# Tuning a minibinder against a GerAC-like spore germination protein

The target is a spore germination GerAC-like C-terminal domain-containing protein from Bacillales.

Target sequence: MSSDKLIADIVSEGKHPVVTGLRIKGEQEIGESKKNMEEIASPAQLQYSGLAVFKKDKLIGWLNEEESKAYNYVVDHVKSTVGVFACPEGGKFALEVIRSKTEVKGKLESGNPRIDVNVRTEVNVGEVECKIDLTKTKSIEELEKVAEQKAREFIEQTIHHVQKKYKVDIFGFGEVIHRSEPKYWEKAKDDWDQIFVNLPVHVNVDGKIRHLGTVSNSFLEEMKKKE

Starting binder: GDSERTVKVYVDLPDSVQAALEADDDDDDDDDDDITVDEFYRLLEELKKPNLTEEELQEILDKMAEVIAKLVKKNGGDAPVINISVEISN

A model of the two together, with the target as the first chain:
């Protein structure tokens, strides 16, 4: 394998280079206490996924894998992904995101900037490990509400974390304000990092279940009907 | 005994930067890109070493991120966030 091929893999569209040949059999453990690392499987398999955060070309920190997912929602870069959520009465269900669209709007309220992040997703239901009747519209709406609330909280927490810890606008909210309120931006641009720290950001998530996947209502309904 | 470690590094760059880097350096561009690319591959080889401590691993990742940021900057990019994923498996 030539060095030129690896360079191309590094720069092509999020494809990941594969360096040939070496495996490490359980000789090095990278645990939860390690920065920006996630364990995929114990004990010999680890995954580190994160976004490197820069200020003026200097690395100032990382977002972990969960935070990186939230970032991708805000910047409308969501790829196919799976989320796992708690059912209201116990158990878990999975949703596979098949399409996501995010609109970010800026405005002034009483002379102060505000950002609204509106995420719309279309999802398929994957595994369902709770007793819920997926044939009923009300049950589907309940799963949507659970997932929407958790996704909203997740995205808001990540934005807040970046605002307080890194204090750099990695989301491009400044550009949103620049486009929507150019006169304000001319006065604010030199102080934007400071303004960003306390910028009100409101997140709304609207998720729509399109398909129930291979999870069968019939299995859960059959368990229910035997009562 | 045998030591096997598969290391995969994933980098996601803006399209304009990606196109500039993929255009190849046959255009008499400076040698700084070659030196920075050499440093990236050196860091990748360090990731393959057995018995890295978590601090050594993080130091390698931090340096790798800075090298990638230099490549982005030299090609006219300004990327305050760079997506880097490393998978280490047996």
């Amino acid at each position: 394998m030539s060095s030129d091929k690896l360079i191309a893999d590094i720069v092509s569209e999020g494809k990941h280079p594969v360096v040939t040949g070496l495996r490490i059999k359980g000789e090095q453990e990278i645990g939860e206490s390690k920065k920006n690392m996630e364990e995929i499987a114990s004990p010999a398999q680890l995954q580190y996924s994160g976004l490197a955060v820069f200020k003026k070309d200097k690395l100032i920190g990382w977002l972990n894998e969960e935070e990186s997912k939230a970032y991708n929602y805000v910047v409308d870069h969501v790829k196919s992904t799976v989320g796992v959520f708690a059912c209201p009465e116990g158990g878990k269900f999975a949703l596979e995101v098949i399409r996501s669209k995010t609109e970010v709007k800026g405005k002034l309220e009483s002379g102060n900037p505000r950002i609204d992040v509106n995420v719309r997703t279309e999802v398929n239901v994957g595994e369902v490990e709770c007793k819920i009747d997926l044939t009923k519209t009300k049950s589907i709406e309940e799963l949507e509400k659970v997932a929407e609330q958790k996704a909203r909280e997740f995205i808001e927490q990540t934005i807040h974390h970046v605002q307080k810890k890194y204090k750099v606008d990695i989301f491009g909210f400044g550009e949103v304000i620049h486009r929507s309120e150019p006169k304000y931006w001319e006065k604010a641009k030199d102080d934007w990092d400071q303004i960003f720290v306390n910028l009100p950001v409101h997140v709304n998530v609207d998720g729509k279940i399109r398909h129930l996947g291979t999870v069968s209502n019939s299995f859960l309904e059959e368990m229910k009907k035997k009562e | 005994g045998d030591s096997e470690r598969t290391v995969k590094v994933y980098v996601d760059l803006p399209d304009s930067v990606q196109a500039a880097l993929e255009a190849d350096d046959d255009d008499d561009d400076d040698d700084d890109d070659d030196i920075t690319v050499d440093e990236f591959y050196r860091l990748l080889e360090e990731l393959k070493k057995p018995n890295l401590t978590e601090e050594e691993l993080q130091e390698i990742l931090d340096k790798m991120a800075e090298v990638i940021a230099k490549l982005v900057k030299k090609n006219g990019g300004d990327a305050p966030v760079i997506n880097i994923s490393v998978e280490i498996s047996n």

Every structure and binding outcome below comes from computation, not from experiment.

## Helices 2 and 3 and the second strand

Trial 1 puts glutamine in place of Glu66, in binder helix 3. The starting design has no dependable bound arrangement, so the glutamate has no contacts to describe. The mutation yields a binder predicted to grip the target more firmly, and it becomes the current lead. Gln66 rests against target Leu59. Removing a negative charge may make it easier to sit beside that hydrophobic side chain.

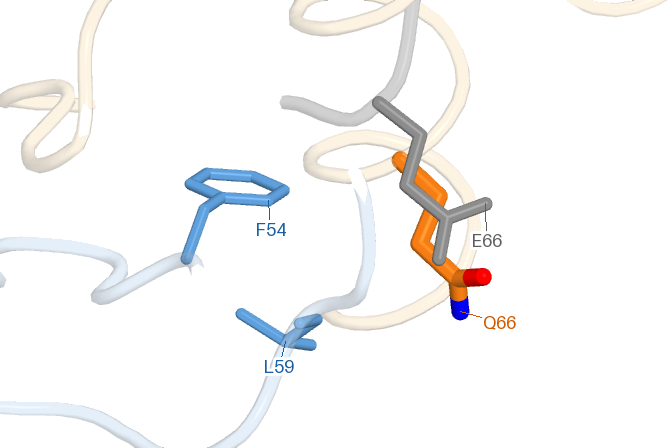
Glutamine in place of binder Glu66, with the old side chain gray, the new one orange, and target Phe54 and Leu59 blue. These views use one predicted model apiece and draw its polar contacts as dashes; the text counts only contacts that most of the models share.

Trial 2 tries methionine in place of Leu57 and glutamate in place of Asp62, both in binder helix 3. The leucine lies against target Tyr48, while the aspartate touches target Leu59 and hydrogen-bonds to target Trp62. The variant's predicted grip loosens sharply, so the current lead stays. The model can no longer place the binder reliably. Both replacements keep their general chemistry but reach farther, which suggests a tight fit, though either could be responsible.

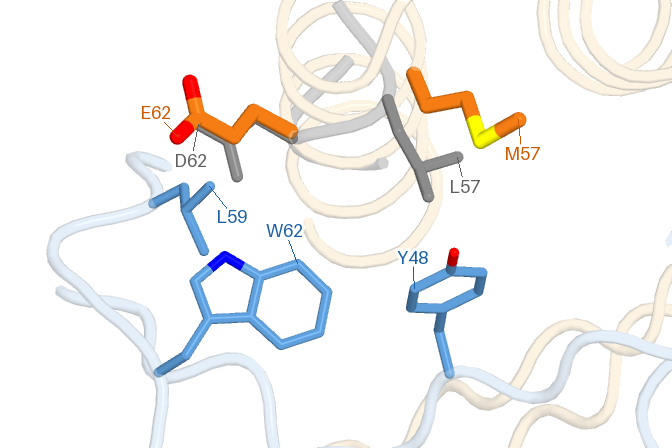
Methionine in place of binder Leu57 and glutamate in place of Asp62, overlaid on the earlier pose with target Tyr48, Leu59 and Trp62.

Trial 3 combines threonine in place of Asp30, a binder loop residue without a lasting target contact, with asparagine in place of Leu71, which sits in helix 3 against target Leu6 and Ile7. Per the model, binding moves steeply downward, and both mutations are dropped. No trustworthy pose remains. A polar amide facing hydrophobic side chains is the likelier cause, but it is not tested alone.

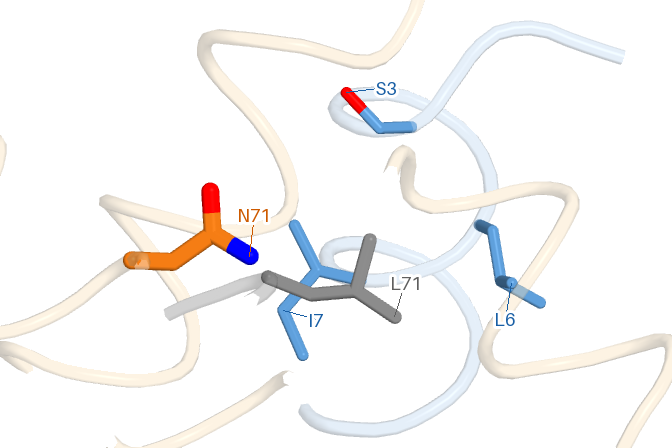
Asparagine in place of binder Leu71, overlaid on the earlier pose with target Ser3, Leu6 and Ile7.

Trial 4 puts asparagine in place of Tyr41, which reaches from binder helix 2 to target Met1 and Leu6. In the current lead, this seems highly unfavorable to predicted binding, so the tyrosine stays. The binder's placement becomes uncertain, probably because a small polar side chain cannot cover that greasy patch as an aromatic ring does.

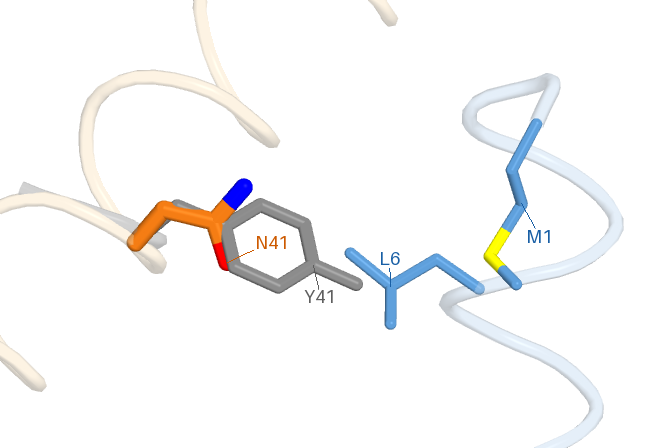
Asparagine in place of binder Tyr41, with target Met1 and Leu6.

Trial 5 puts methionine in place of Ser89, which touches target Gln45 from binder strand 2. This yields a binder predicted to grip far less firmly than the current lead, and it is discarded. The model finds no convincing pose. The longer side chain may fit poorly at this end of the strand, but the contacts do not establish that.

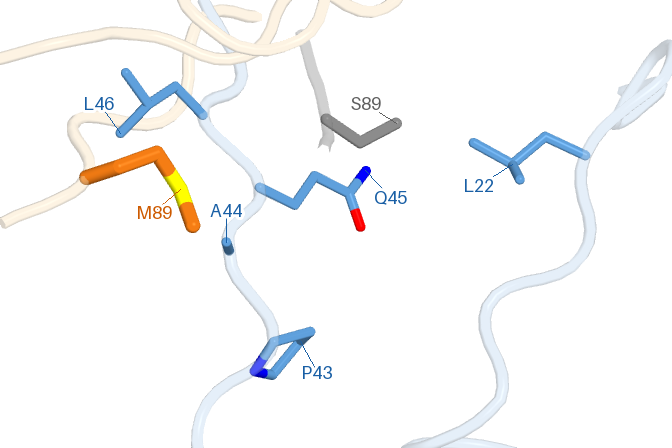
Methionine in place of binder Ser89, overlaid on the earlier pose with target Ala44, Gln45 and Leu46.

## Around the target's N-terminus

Trial 6 pairs valine in place of Leu21, in binder helix 1, with isoleucine in place of Leu71. The first leucine touches target Val11, and the second touches target Leu6 and Ile7. The modelled grip neither tightens nor loosens appreciably, so the current lead stands. Val21 now meets target Ile7, Ile71 keeps the leucine's partners, and binder Gln66 gains a hydrogen bond to the backbone of target Leu59. Taken with trial 3, this suggests that hydrophobic character matters more than exact shape at position 71.

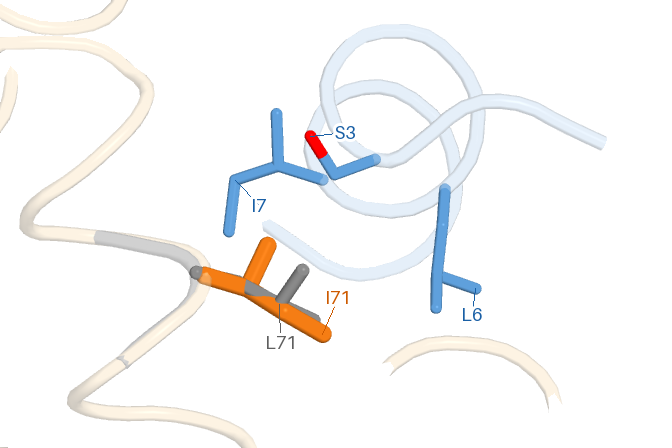
Isoleucine in place of binder Leu71, with target Ser3, Leu6 and Ile7.

Trial 7 puts histidine in place of Asp34, a binder helix 2 residue that only grazes target Met1. Computed binding moves downward, and the aspartate stays. The variant has no well-defined pose, which so faint a contact hardly explains. One possibility is that aspartate steadies the start of the helix, where negative charge is generally favorable.

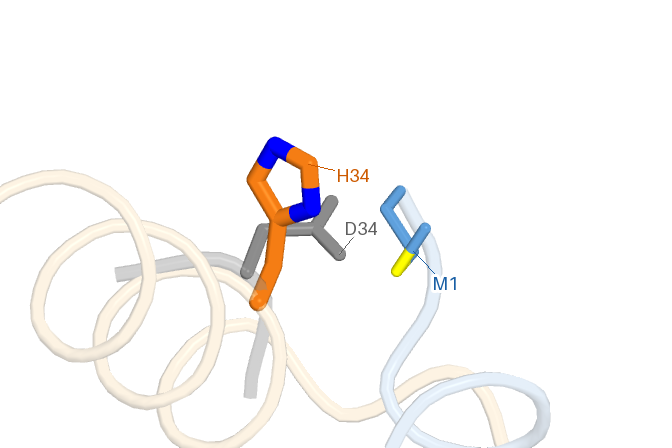
Histidine in place of binder Asp34, with target Met1.

## Along the target's strands

Trial 8 puts arginine in place of Leu61, which leans on target Tyr48 from binder helix 3. The mutation appears favorable to predicted binding and joins the current lead. Arg61 keeps the contact with target Tyr48 and also reaches target Trp62, plausibly because its long chain and flat, positive tip suit aromatic rings. Binder Ser89 loses touch with target Gln45, so losing that contact is unlikely to explain trial 5 by itself.

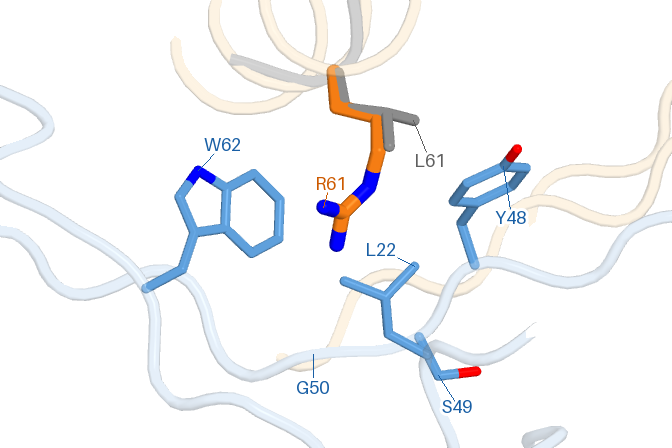
Arginine in place of binder Leu61, with the old binder overlaid on the new pose beside target Tyr48 and Trp62.

Trial 9 puts threonine in place of Ser85, a binder strand 2 residue that touches and hydrogen-bonds to target Ser49. The predicted grip tightens, making this the current lead. Thr85 preserves those interactions and adds contact with target Gln47. Elsewhere, binder Leu13, Leu71 and Asn75 pick up target Val11, Ser3 and Asp4 respectively, while binder Glu22 leaves target Val11. Threonine probably helps by retaining the hydroxyl while adding a methyl group and a stronger preference for strands.

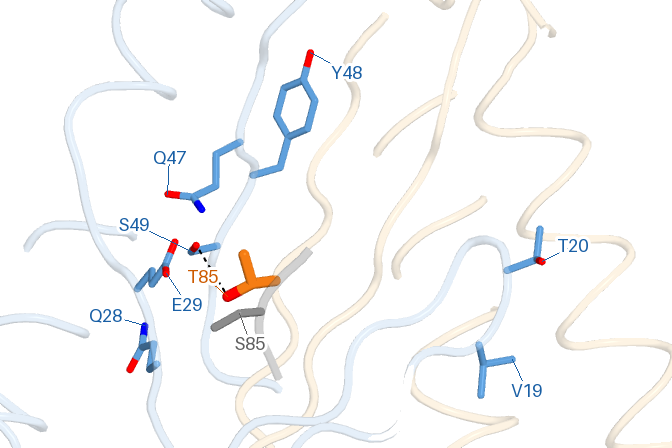
Threonine in place of binder Ser85, with target Gln47, Tyr48 and Ser49.

Trial 10 tries leucine in place of Asp12, in binder strand 1, and tyrosine in place of Arg61. The aspartate brushes target His77, and the arginine lies against target Tyr48 and Trp62. Per the model, binding moves downward, and neither mutation is kept. Both new residues retain those partners, but the binder shifts. Its Leu13, Tyr41 and Leu57 lose target Val11, Leu6 and Tyr48 respectively. A rigid, neutral ring may be a poor substitute for arginine, though the new leucine could also be the cause.

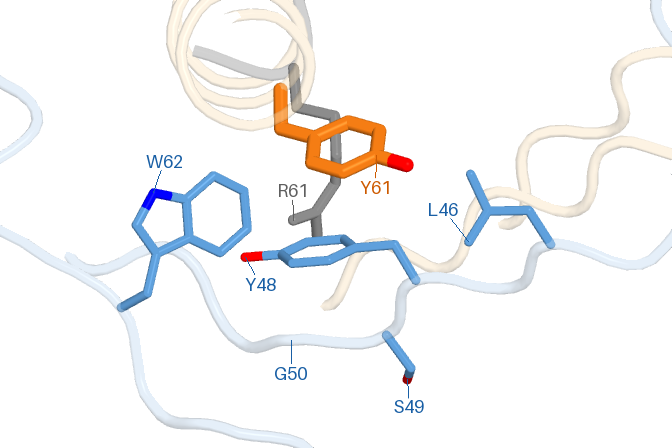
Tyrosine in place of binder Arg61, with target Tyr48 and Trp62.

Trial 11 puts isoleucine in place of Val86, whose backbone in binder strand 2 hydrogen-bonds to that of target Tyr48. This seems inconsequential for predicted binding, and the valine stays. The backbone bond persists, as expected when one strand-friendly residue replaces another. Binder Glu22 gains a salt bridge with target Lys15, and binder Gln66 a hydrogen bond to the backbone of target Leu59, without a clear net benefit.

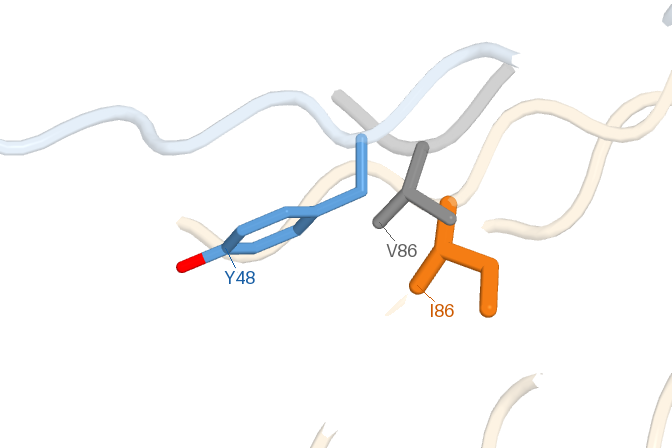
Isoleucine in place of binder Val86, with target Tyr48.

## Around target Phe54

Trial 12 combines lysine in place of Tyr10, which touches target Lys25 from binder strand 1, with threonine in place of Pro80, a loop residue whose backbone hydrogen-bonds to that of target Phe54. The pair yields a binder predicted to grip more firmly, and both enter the current lead. Lys10 only skims target Glu13 and His16, while Thr80 keeps the backbone bond. The contacts offer no clear explanation. Removing proline might ease the approach into strand 2, but neither mutation can be credited alone.

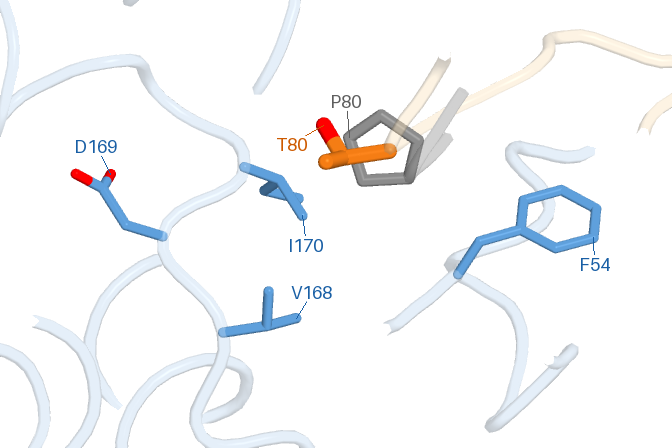
Threonine in place of binder Pro80, with target Phe54, Val168 and Ile170.

Trial 13 brings arginine in place of Lys48, in binder helix 2, and tyrosine in place of Ala69, in helix 3. The lysine makes glancing contact with target Arg23, and the alanine sits against target Phe54. The modelled grip tightens, and both mutations carry forward. Arg48 has no consistent partner, whereas Tyr69 lies against target Phe54 and Asp57 and hydrogen-bonds to the latter.

Nearby, binder Gln66 trades its packing against target Leu59 for hydrogen bonds to the backbones of target Asp57 and Leu59. Binder Asp29 and Asp78 also no longer sit close to the like charges of target Asp4 and Asp57. The tyrosine, offering a ring to an aromatic neighbor and a hydroxyl to a polar one, looks the likelier contributor, although it is not isolated.

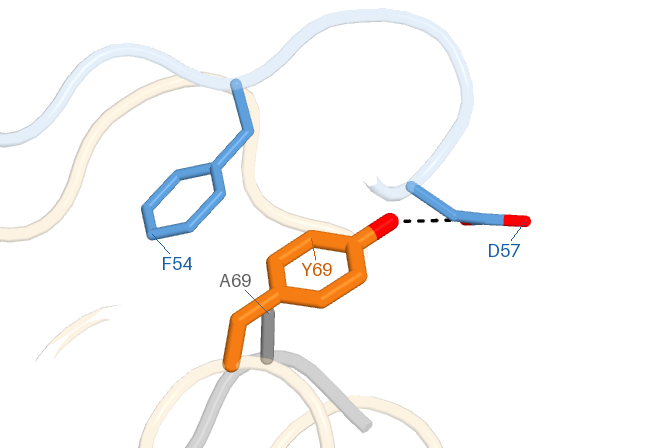
Tyrosine in place of binder Ala69, with target Phe54 and Asp57.

## The binder's strands and helix 2

Trial 14 puts alanine in place of Val11 in binder strand 1, where it lightly touches the target's own Val11. Computed binding moves downward relative to the current lead, so the valine stays. Ala11 grazes target Ile10 and Val11, but the binder repositions and its Leu71 loses target Leu6. The valine's bulk may support the interface indirectly.

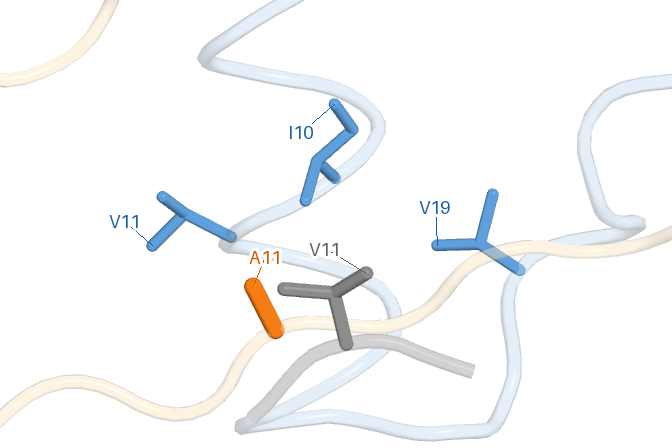
Alanine in place of binder Val11, with target Ile10, Val11 and Val19.

Trial 15 tries glutamine in place of Asp33 and isoleucine in place of Arg48, both in binder helix 2. The aspartate touches and hydrogen-bonds to target Ser3, while the arginine has no regular partner. The pair appears strongly unfavorable to predicted binding and is dropped. Gln33 holds no stable contact, and Ile48 meets target Leu6 in an altered pose. Binder Val37 and Leu71 both lose that leucine, although binder Thr80 gains target Ile170. Either the missing hydrogen bond or a competing hydrophobic contact could be displacing the helices.

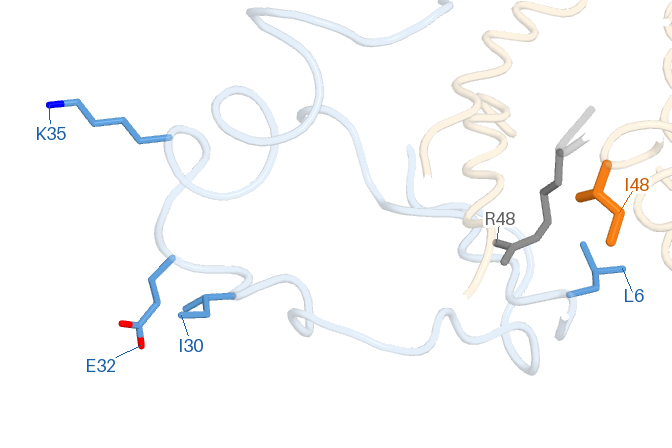
Isoleucine in place of binder Arg48, with target Leu6, Ile30, Glu32 and Lys35.

Trial 16 puts isoleucine in place of Glu87, a binder strand 2 residue that hydrogen-bonds to target Gln45 and rests on target Gln47. The resulting binder is predicted to grip about as firmly as the current lead, which stays. Ile87 touches both glutamines and the pose adjusts, with binder Ser89 gaining a hydrogen bond to target Gln45 and binder Asp33 losing its bond to target Ser3. The gains and losses may roughly cancel.

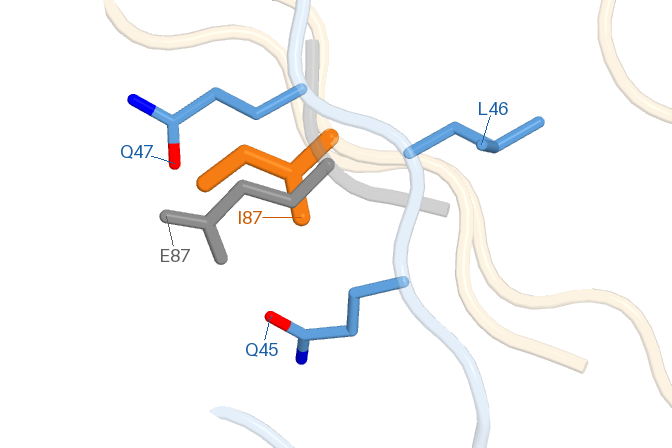
Isoleucine in place of binder Glu87, with target Gln45, Leu46 and Gln47.

## The interface as a whole

The best design overall comes from trial 13. It carries Lys10, Arg48, Arg61, Gln66, Tyr69, Thr80 and Thr85, has a confidently modelled interface, and is predicted to bind far better than the starting design.

Final binder: GDSERTVKVKVDLPDSVQAALEADDDDDDDDDDDITVDEFYRLLEELRKPNLTEEELQEIRDKMAQVIYKLVKKNGGDATVINITVEISN

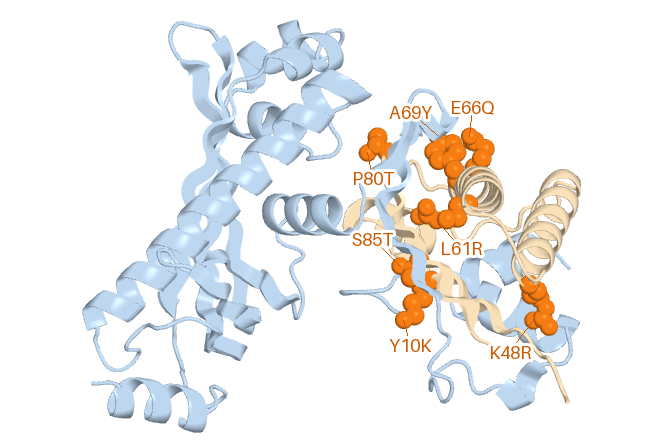
The final complex, with the target pale blue, the binder pale orange, and side chains that differ from the start as orange spheres.

The predictions favor a binder that pairs a strand with the target's. The backbones of binder Thr80, Ile82, Ile84, Val86 and Ile88 hydrogen-bond to those of target Phe54, Ala52, Gly50, Tyr48 and Leu46 respectively. Threonine is preferred to serine at binder position 85, and isoleucine is tolerated at 86 or 87.

On binder helix 3, they favor side chains that combine packing surface with a polar tip: Arg61 against target Tyr48 and Trp62, neutral Gln66 at the backbone of target Asp57 and Leu59, and probably Tyr69 beside target Phe54 and Asp57. Binder Leu57 and Asp62 are best retained. Salt bridges join binder Asp15 to target Lys15 and binder Lys73 to target Asp57, though no trial tests them.

Near the target's N-terminal helix, the modelled interface uses hydrophobic side chains at binder positions 37 and 71 to cover target Leu6, and binder Asp33 to hydrogen-bond to target Ser3.

The predictions argue against shrinking binder Val11 to alanine, and against histidine at 34, asparagine at 41 or methionine at 89. With less certainty, because these mutations come in pairs, they also discourage longer side chains at 57 and 62, a polar one at 71, tyrosine at 61, glutamine at 33 and isoleucine at 48.